Researcher: This site poses a mixed problem. Oily and aromatic patches lie beside strands whose backbone can still hydrogen-bond, with acidic and basic side chains close by. A binder must cover the grease, pair with the backbone and avoid setting like charges together. The target is the PucR family transcriptional regulator ligand-binding domain-containing protein from Kineococcus, and the binder is a 68-residue minibinder.
Target sequence: MVTVADLLAVDGLALRALGGPTGTALRWVATSELDDPTPFLEGGELLLTTGLRVAGATAPGGGDWPGWVAGLARAGVAAVGFGVGLGHREVPAGLVAAGHELGVGVLEVPPPTPFIAISRAVADLLQRGEQAADTAALQTVRELTREAGGAAAAPRVLRRLAAAVGGVAWLL
Starting binder sequence: MSKKKTYYVKVEVYDPESGSRNEFIFEASGISDEEELLDRIADKIDEIEEDYGFGENVKVFVEEKDED

Structure prediction before any mutation:
Amino acid sequence: MVTVADLLAVDGLALRALGGPTGTALRWVATSELDDPTPFLEGGELLLTTGLRVAGATAPGGGDWPGWVAGLARAGVAAVGFGVGLGHREVPAGLVAAGHELGVGVLEVPPPTPFIAISRAVADLLQRGEQAADTAALQTVRELTREAGGAAAAPRVLRRLAAAVGGVAWLL
Amino acid sequence: MSKKKTYYVKVEVYDPESGSRNEFIFEASGISDEEELLDRIADKIDEIEEDYGFGENVKVFVEEKDED
């Protein structure tokens, strides 16, 4: 089991735990600048973000960090890795307090630490855990989902995407 | 000509060696047709693959944003 604390112990990342629990299990890394990424979250994520698009984040009195974190907690997010230096000079105090109150870890990602370095560190930790635990690989099952007023992608579009990436594509 | 639309997109990159998954959740706005949407998603996937190198195990999920 890989935890937030295990990631904090990795040399060279310079991550700082500012609030919330660090014993929570990490399963995967999600990167998003959306103000509400939770419809796509499945639980156990380290969410990497710079917080630029969180509603009201730059307004007087700060953003609605309790509401934002409450959504992440409901989605089962283990921790937020908050990148400073692009829009926010420091992790907002409201976010730190909300992480503590709602049980979501809050980590500062300093400017020299690219998100890919964090993603690679998590992958390395998970691989070491796999070797120790002999855990079966997880497979993601996707259902085709259509929202109200949604678009349909033709099979042609999905085939072109799969060819471009050398992989598999699913339509939602 | 249809109206321009916004889509929410998730790209999952899965590494079977470590069992890890990296998710990238973004918005594609100003889209007028399916080919434009494909191009925007393909460009993003190329960017991800240059950084992460998981070219064989990519899943894409698309939802149209509600206009309300």

Modeller: Everything I report is computed: the structures are models, and each verdict rests on predicted interface scores, not measured affinities.

Researcher: Take the variant with isoleucine in place of Glu23, on the second strand, and isoleucine in place of Phe61, on the third. How does it fare?

Modeller: It scores level with the starting design, which stays the best design so far. Glu23 pairs through its backbone with the target's Val29 and Thr31, packs against target Ala30, and lies near target Glu42 and Glu45, a meeting of like charges. Ile23 keeps the pairing, loses the charge and also touches target Trp28. Phe61 rests on target Leu172, whereas Ile61 finds no lasting partner. Gains and losses may cancel, but the two swaps can't be separated.

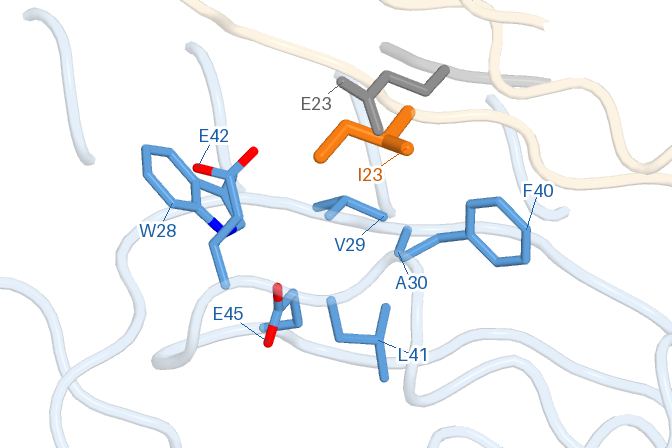
Isoleucine in place of Glu23 (old side chain gray, new one orange), near target residues Trp28, Val29 and Ala30 in blue. Dashes in these pictures mark polar contacts in a single prediction; the description keeps to bonds found in a majority of the models.

Researcher: What about arginine in place of Lys10, on the first strand, with arginine in place of Tyr52, at the end of the first helix?

Modeller: The predicted effect is strongly negative, so the starting design stands. Lys10 packs on target Phe40, hydrogen-bonds to its backbone and forms a salt bridge with target Glu42. Tyr52 packs on target Ile116 and Ser119 and hydrogen-bonds to Ser119. The model finds no trustworthy placement for the variant, so its new contacts are unknown. Arginine keeps the positive charge at 10; at 52, a charged chain probably suits oily Ile116 poorly.

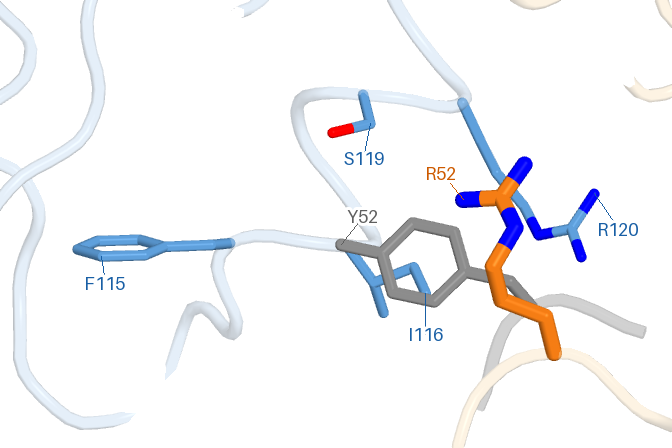
Arginine in place of Tyr52, near target residues Phe115, Ile116, Ser119 and Arg120.

Researcher: And tyrosine in place of Glu12, on the first strand, with isoleucine in place of Ser18, in the loop that follows?

Modeller: This variant is predicted to impair binding, and the best design so far is unchanged. Glu12 sits near target Glu42, like charge to like; Tyr12 removes that clash but gains no steady contact. Ser18 packs on target Ala123 and Gln127, while Ile18 touches Ala123 and Arg120. The binder also shifts, and Lys10 loses its packing on target Phe40. That loss probably outweighs the relief at 12.

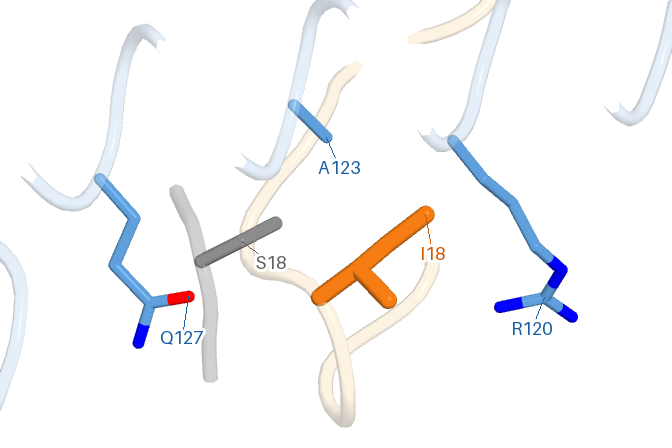
Isoleucine in place of Ser18, near target residues Arg120, Ala123 and Gln127.

Researcher: Now try serine in place of Glu23 and tyrosine in place of Glu35, on the first helix.

Modeller: No real change: the variant scores about the same as the starting design, which is kept. Ser23 holds the backbone pairing with target Val29 and Thr31 and still packs on Ala30, without a charge facing target Glu42 and Glu45. Glu35 only grazes target Arg160, and Tyr35 has no steady contact. Since the strand pairing survives, it may matter more here than the side chain's charge.

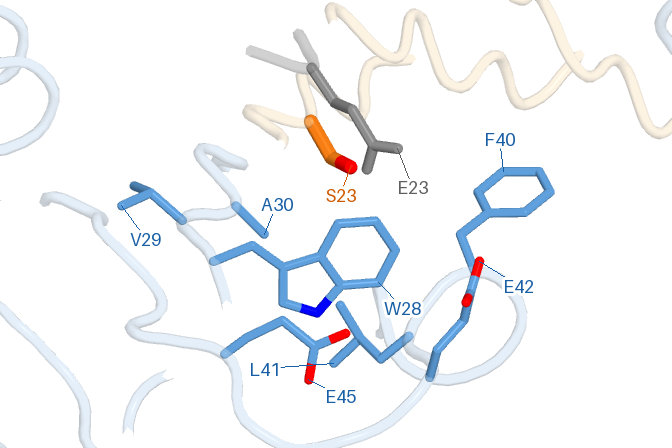
Serine in place of Glu23, near target residues Val29, Ala30, Glu42 and Glu45.

Researcher: What follows from phenylalanine in place of Tyr7, on the first strand, and methionine in place of Arg21, on the second?

Modeller: The complex is predicted to be destabilized, so neither swap is carried forward. Tyr7 has no steady target contact to lose. Arg21 packs on target Trp28, pairs through its backbone with target Val29 and forms a salt bridge with target Glu42. The variant's own placement is too uncertain to read. Methionine could still cover Trp28 but has no charge to offer Glu42, a likely cost.

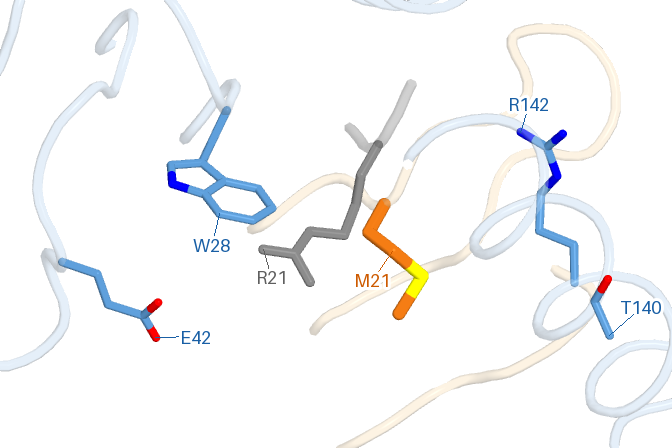
Methionine in place of Arg21, near target residues Trp28, Glu42, Thr140 and Arg142.

Researcher: Suppose Arg21 becomes histidine instead, with isoleucine in place of Lys59, on the third strand?

Modeller: That variant scores below the starting design, which remains the reference. Again the modelled placement is unreliable, leaving only the old contacts to reason from: Arg21 as before, and Lys59 packed on target Trp170. Histidine is usually mostly uncharged at neutral pH, so a weaker attraction to target Glu42 is one plausible reason. The share due to Ile59 can't be told.

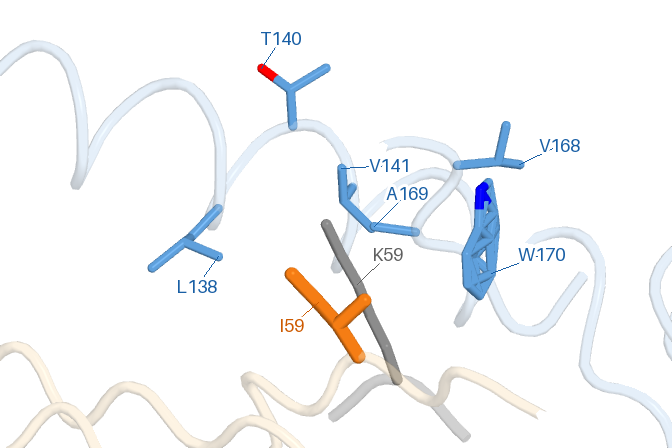
Isoleucine in place of Lys59, near target residues Val168, Ala169 and Trp170.

Researcher: Next, tyrosine in place of Glu12 again, this time with serine in place of Phe24, on the second strand.

Modeller: Binding is predicted to be impaired badly, and the starting design is still the best design so far. Phe24 packs on target Thr31, while Glu12 has only its like-charged neighbor, target Glu42. No dependable pose emerges for the variant. Serine is small and polar, so it probably gives up the cover that the phenylalanine ring provides, though Tyr12 may share the blame.

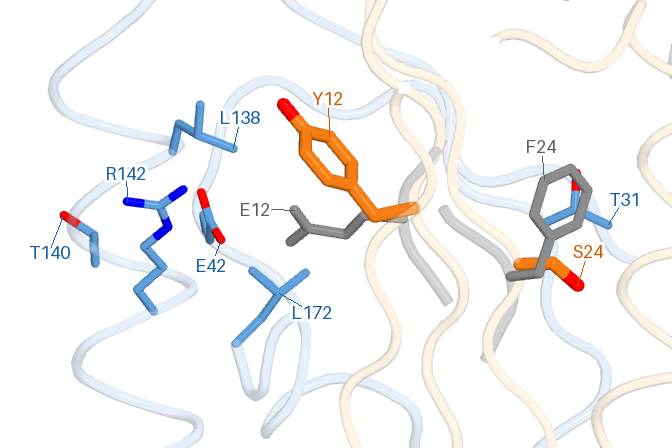
Tyrosine in place of Glu12 and serine in place of Phe24, near target residues Thr31, Glu42 and Arg142.

Researcher: How about phenylalanine in place of Ile25, on the second strand, and phenylalanine in place of Glu64, on the third?

Modeller: The predicted effect is positive and large, and this variant becomes the best design so far. Ile25 packs on target Leu34, Pro37 and Phe40. Phe25 keeps all three, adds target Ala30, Ser32 and Leu41, and pairs through its backbone with target Thr31 and Glu33. Phe64, like Glu64 before it, only skims the target. The binder shifts, and Lys10 loses its hydrogen bond to the backbone of target Phe40. A larger aromatic side chain covering more oily surface probably helps, but the swaps aren't tested apart.

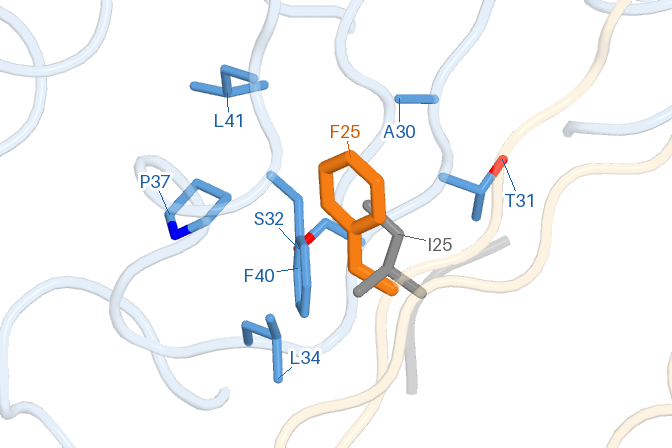
Phenylalanine in place of Ile25, near target residues Leu34, Pro37, Phe40 and Leu41.

Researcher: From that design, what do threonine in place of Ser18 and aspartate in place of Glu23 do together?

Modeller: Together they are predicted to improve binding, and both are carried forward. Thr18 brushes target Gln127 and Ala132; Ser18 brushed only Gln127. Asp23 keeps the hydrogen bond to target Trp28, the backbone pairing with Val29 and Thr31, and the packing on Ala30. It gives up packing on Trp28 and no longer crowds target Glu45, though Glu42 is still near. These small changes don't clearly explain the gain.

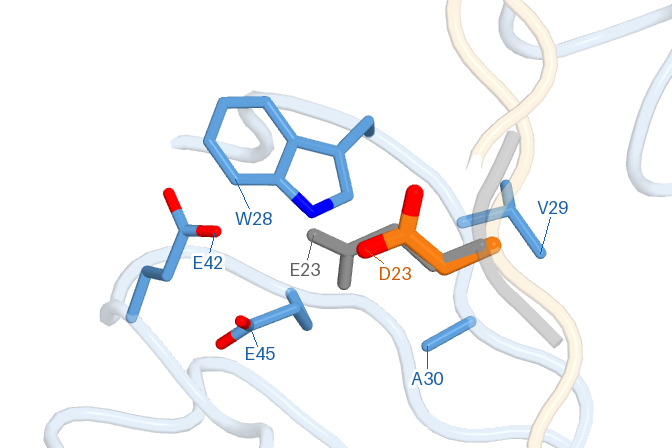
Aspartate in place of Glu23, near target residues Trp28, Val29, Ala30, Glu42 and Glu45.

Researcher: Now glutamate in place of Phe61, and proline in place of Glu67, near the tail.

Modeller: The variant scores below the best design so far, which is retained. In the current pose Phe61 packs on target Gln139, Glu143, Arg146, Trp170 and Leu172; Glu61 keeps only Trp170. Residue 67 has no steady contact either way. Glutamate probably suffers from losing the aromatic cover and from bringing negative charge toward target Glu143.

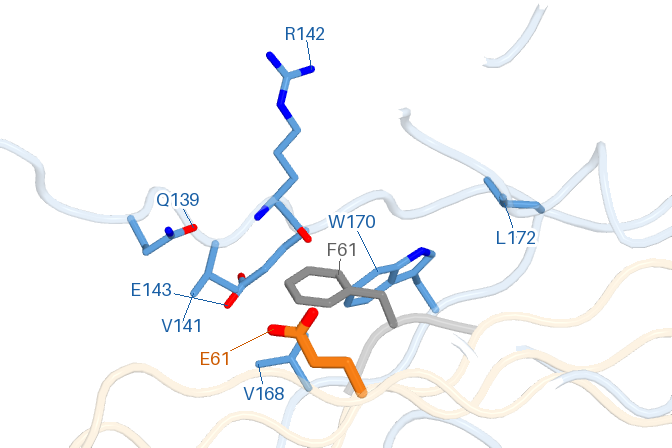
Glutamate in place of Phe61, near target residues Gln139, Glu143, Trp170 and Leu172.

Researcher: What if leucine stands in place of Ser20, on the second strand, and tryptophan in place of Tyr52?

Modeller: Binding is predicted to be impaired, so the best design so far holds. Leu20 packs on target Ala123 just as Ser20 does. Trp52 keeps Tyr52's packing on target Ile116 and its backbone hydrogen bond to Arg120, and adds target Phe115 and Ser119. Elsewhere, Phe24 loses its packing on target Thr31. The richer contacts at 52 don't explain the drop.

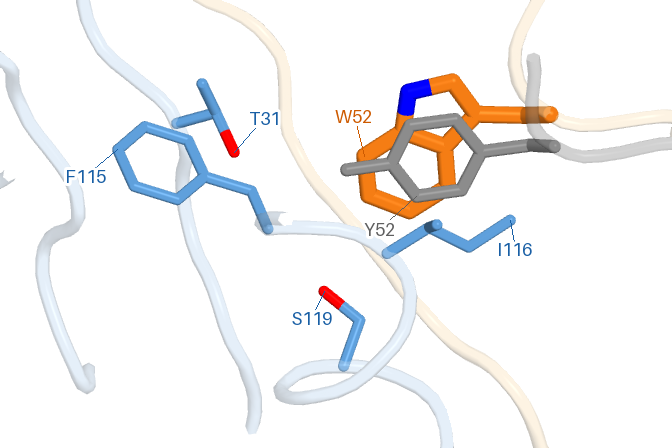
Tryptophan in place of Tyr52, near target residues Phe115, Ile116 and Ser119.

Researcher: And aspartate in place of Tyr52, with isoleucine in place of Val58, in the loop before the third strand?

Modeller: The predicted effect is negative, and neither swap is kept. Asp52 merely skims target Ile116 and Arg120. Val58 packs on target Val165 and pairs through its backbone with Val168; Ile58 loses both and just grazes target Val141. The binder shifts, breaking the salt bridge between Glu12 and target Arg142. A short, charged aspartate is probably a poor replacement for a ring over Ile116, but Ile58 may cost as much.

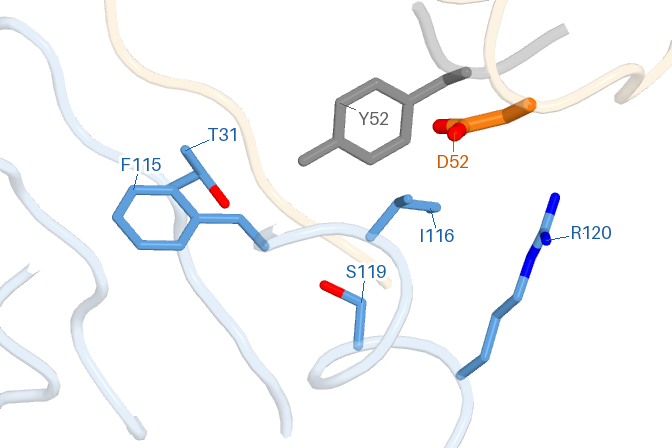
Aspartate in place of Tyr52, near target residues Phe115, Ile116, Ser119 and Arg120.

Researcher: Consider methionine in place of Phe24 and tyrosine in place of Phe61.

Modeller: It is predicted to destabilize the complex, leaving the best design so far in place. Met24 only skims target Thr31, where Phe24 packs. Tyr61 keeps target Gln139, Glu143 and Trp170 and gains a hydrogen bond to Glu143, but loses Arg146 and Leu172. Val58 also drops its backbone pairing with target Val168. The new hydrogen bond probably doesn't repay the lost packing and pairing.

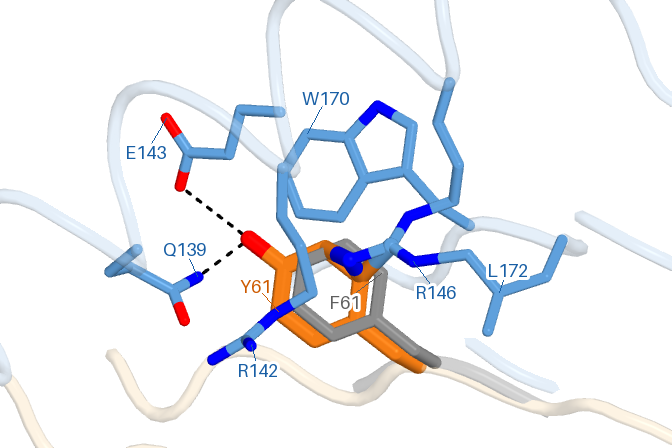
Tyrosine in place of Phe61, near target residues Gln139, Glu143, Arg146, Trp170 and Leu172.

Researcher: Does arginine in place of both Thr18 and Phe24 do anything different?

Modeller: This one also scores below the best design so far and is set aside. Arg18 still brushes target Gln127 but leaves Ala132, and Arg24 still packs on target Thr31. The clearer losses lie away from the swaps: Val58 and Val60 both lose backbone pairing with target Val168. That may be the cost, though the contacts don't show how the swaps cause it.

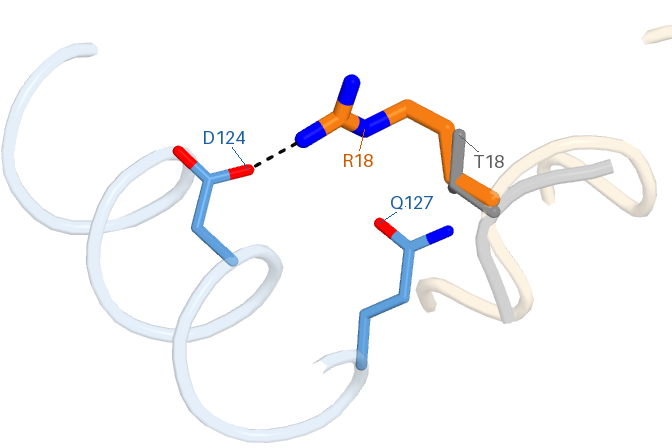
Arginine in place of Thr18, near target residues Asp124 and Gln127.

Researcher: Try tyrosine in place of Asn22, on the second strand, and lysine in place of Tyr52.

Modeller: Binding is predicted to be weaker, and the best design so far is unchanged. Asn22 hydrogen-bonds to target Ser119; Tyr22 packs on Ser119 without that bond. Lys52 retains the packing on target Ile116 and the backbone hydrogen bond to Arg120. The lost bond at 22 is one plausible cost, while the contacts at 52 show none.

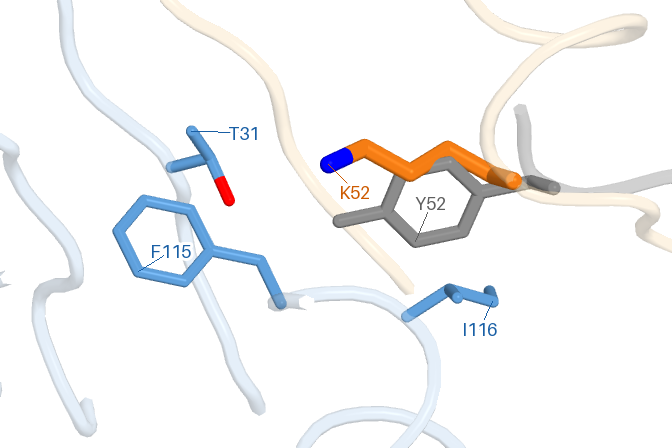
Lysine in place of Tyr52, with the old binder laid onto the new pose, near target residues Thr31, Phe115 and Ile116.

Researcher: What of glutamine in place of Tyr52, with leucine in place of Gly55, in the loop after the helix?

Modeller: The predicted effect is negative here too, so neither swap is adopted. Gln52 keeps Tyr52's packing on target Ile116 and the backbone hydrogen bond to Arg120. Gly55 grazes target Val165, but Leu55 has no steady contact. As the binder shifts, Glu12 loses its salt bridge with target Arg142, a likely part of the cost.

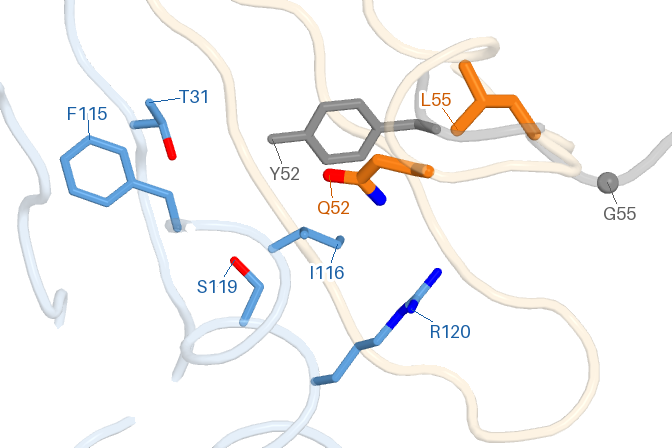
Glutamine in place of Tyr52 and leucine in place of Gly55, near target residues Ile116, Ser119 and Arg120.

Researcher: Which design comes out best overall, and how does it differ from the start?

Modeller: The best is the one carrying Thr18, Asp23, Phe25 and Phe64, predicted to bind far better than the start.
Final binder sequence: MSKKKTYYVKVEVYDPETGSRNDFFFEASGISDEEELLDRIADKIDEIEEDYGFGENVKVFVEFKDED

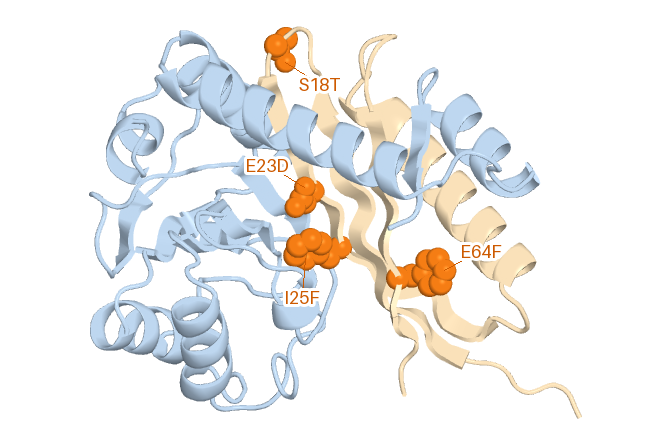
The whole final complex, with the target pale blue, the binder pale orange and the side chains that differ from the start as orange spheres.

Researcher: So what does this target want from a binder?

Modeller: The predictions favor a second strand that pairs with the target's Val29, Thr31 and Glu33 while presenting a large aromatic at 25 to the pocket of Leu34, Pro37, Phe40 and Leu41. Position 23 tolerates isoleucine or serine in the starting design; aspartate appears in the better variant, but alongside Thr18.

They also favor keeping Phe24 against target Thr31, and Arg21, whose positive charge meets target Glu42. On the third strand, Phe61 suits the mixed patch around target Trp170 and Leu172 once the binder has settled into its improved pose; before that, isoleucine there costs nothing visible. Val58 and Val60 support that strand's pairing with the target. Tyr52 is best left alone: arginine, tryptophan, aspartate, lysine and glutamine all come with losses, though each has a partner swap.

What to avoid, on these predictions, is trading aromatic cover for small or charged side chains, giving up the charge at 21, or accepting a local contact that disturbs strand pairing elsewhere. Most swaps are tested in pairs, so these are leads to test singly, not settled rules.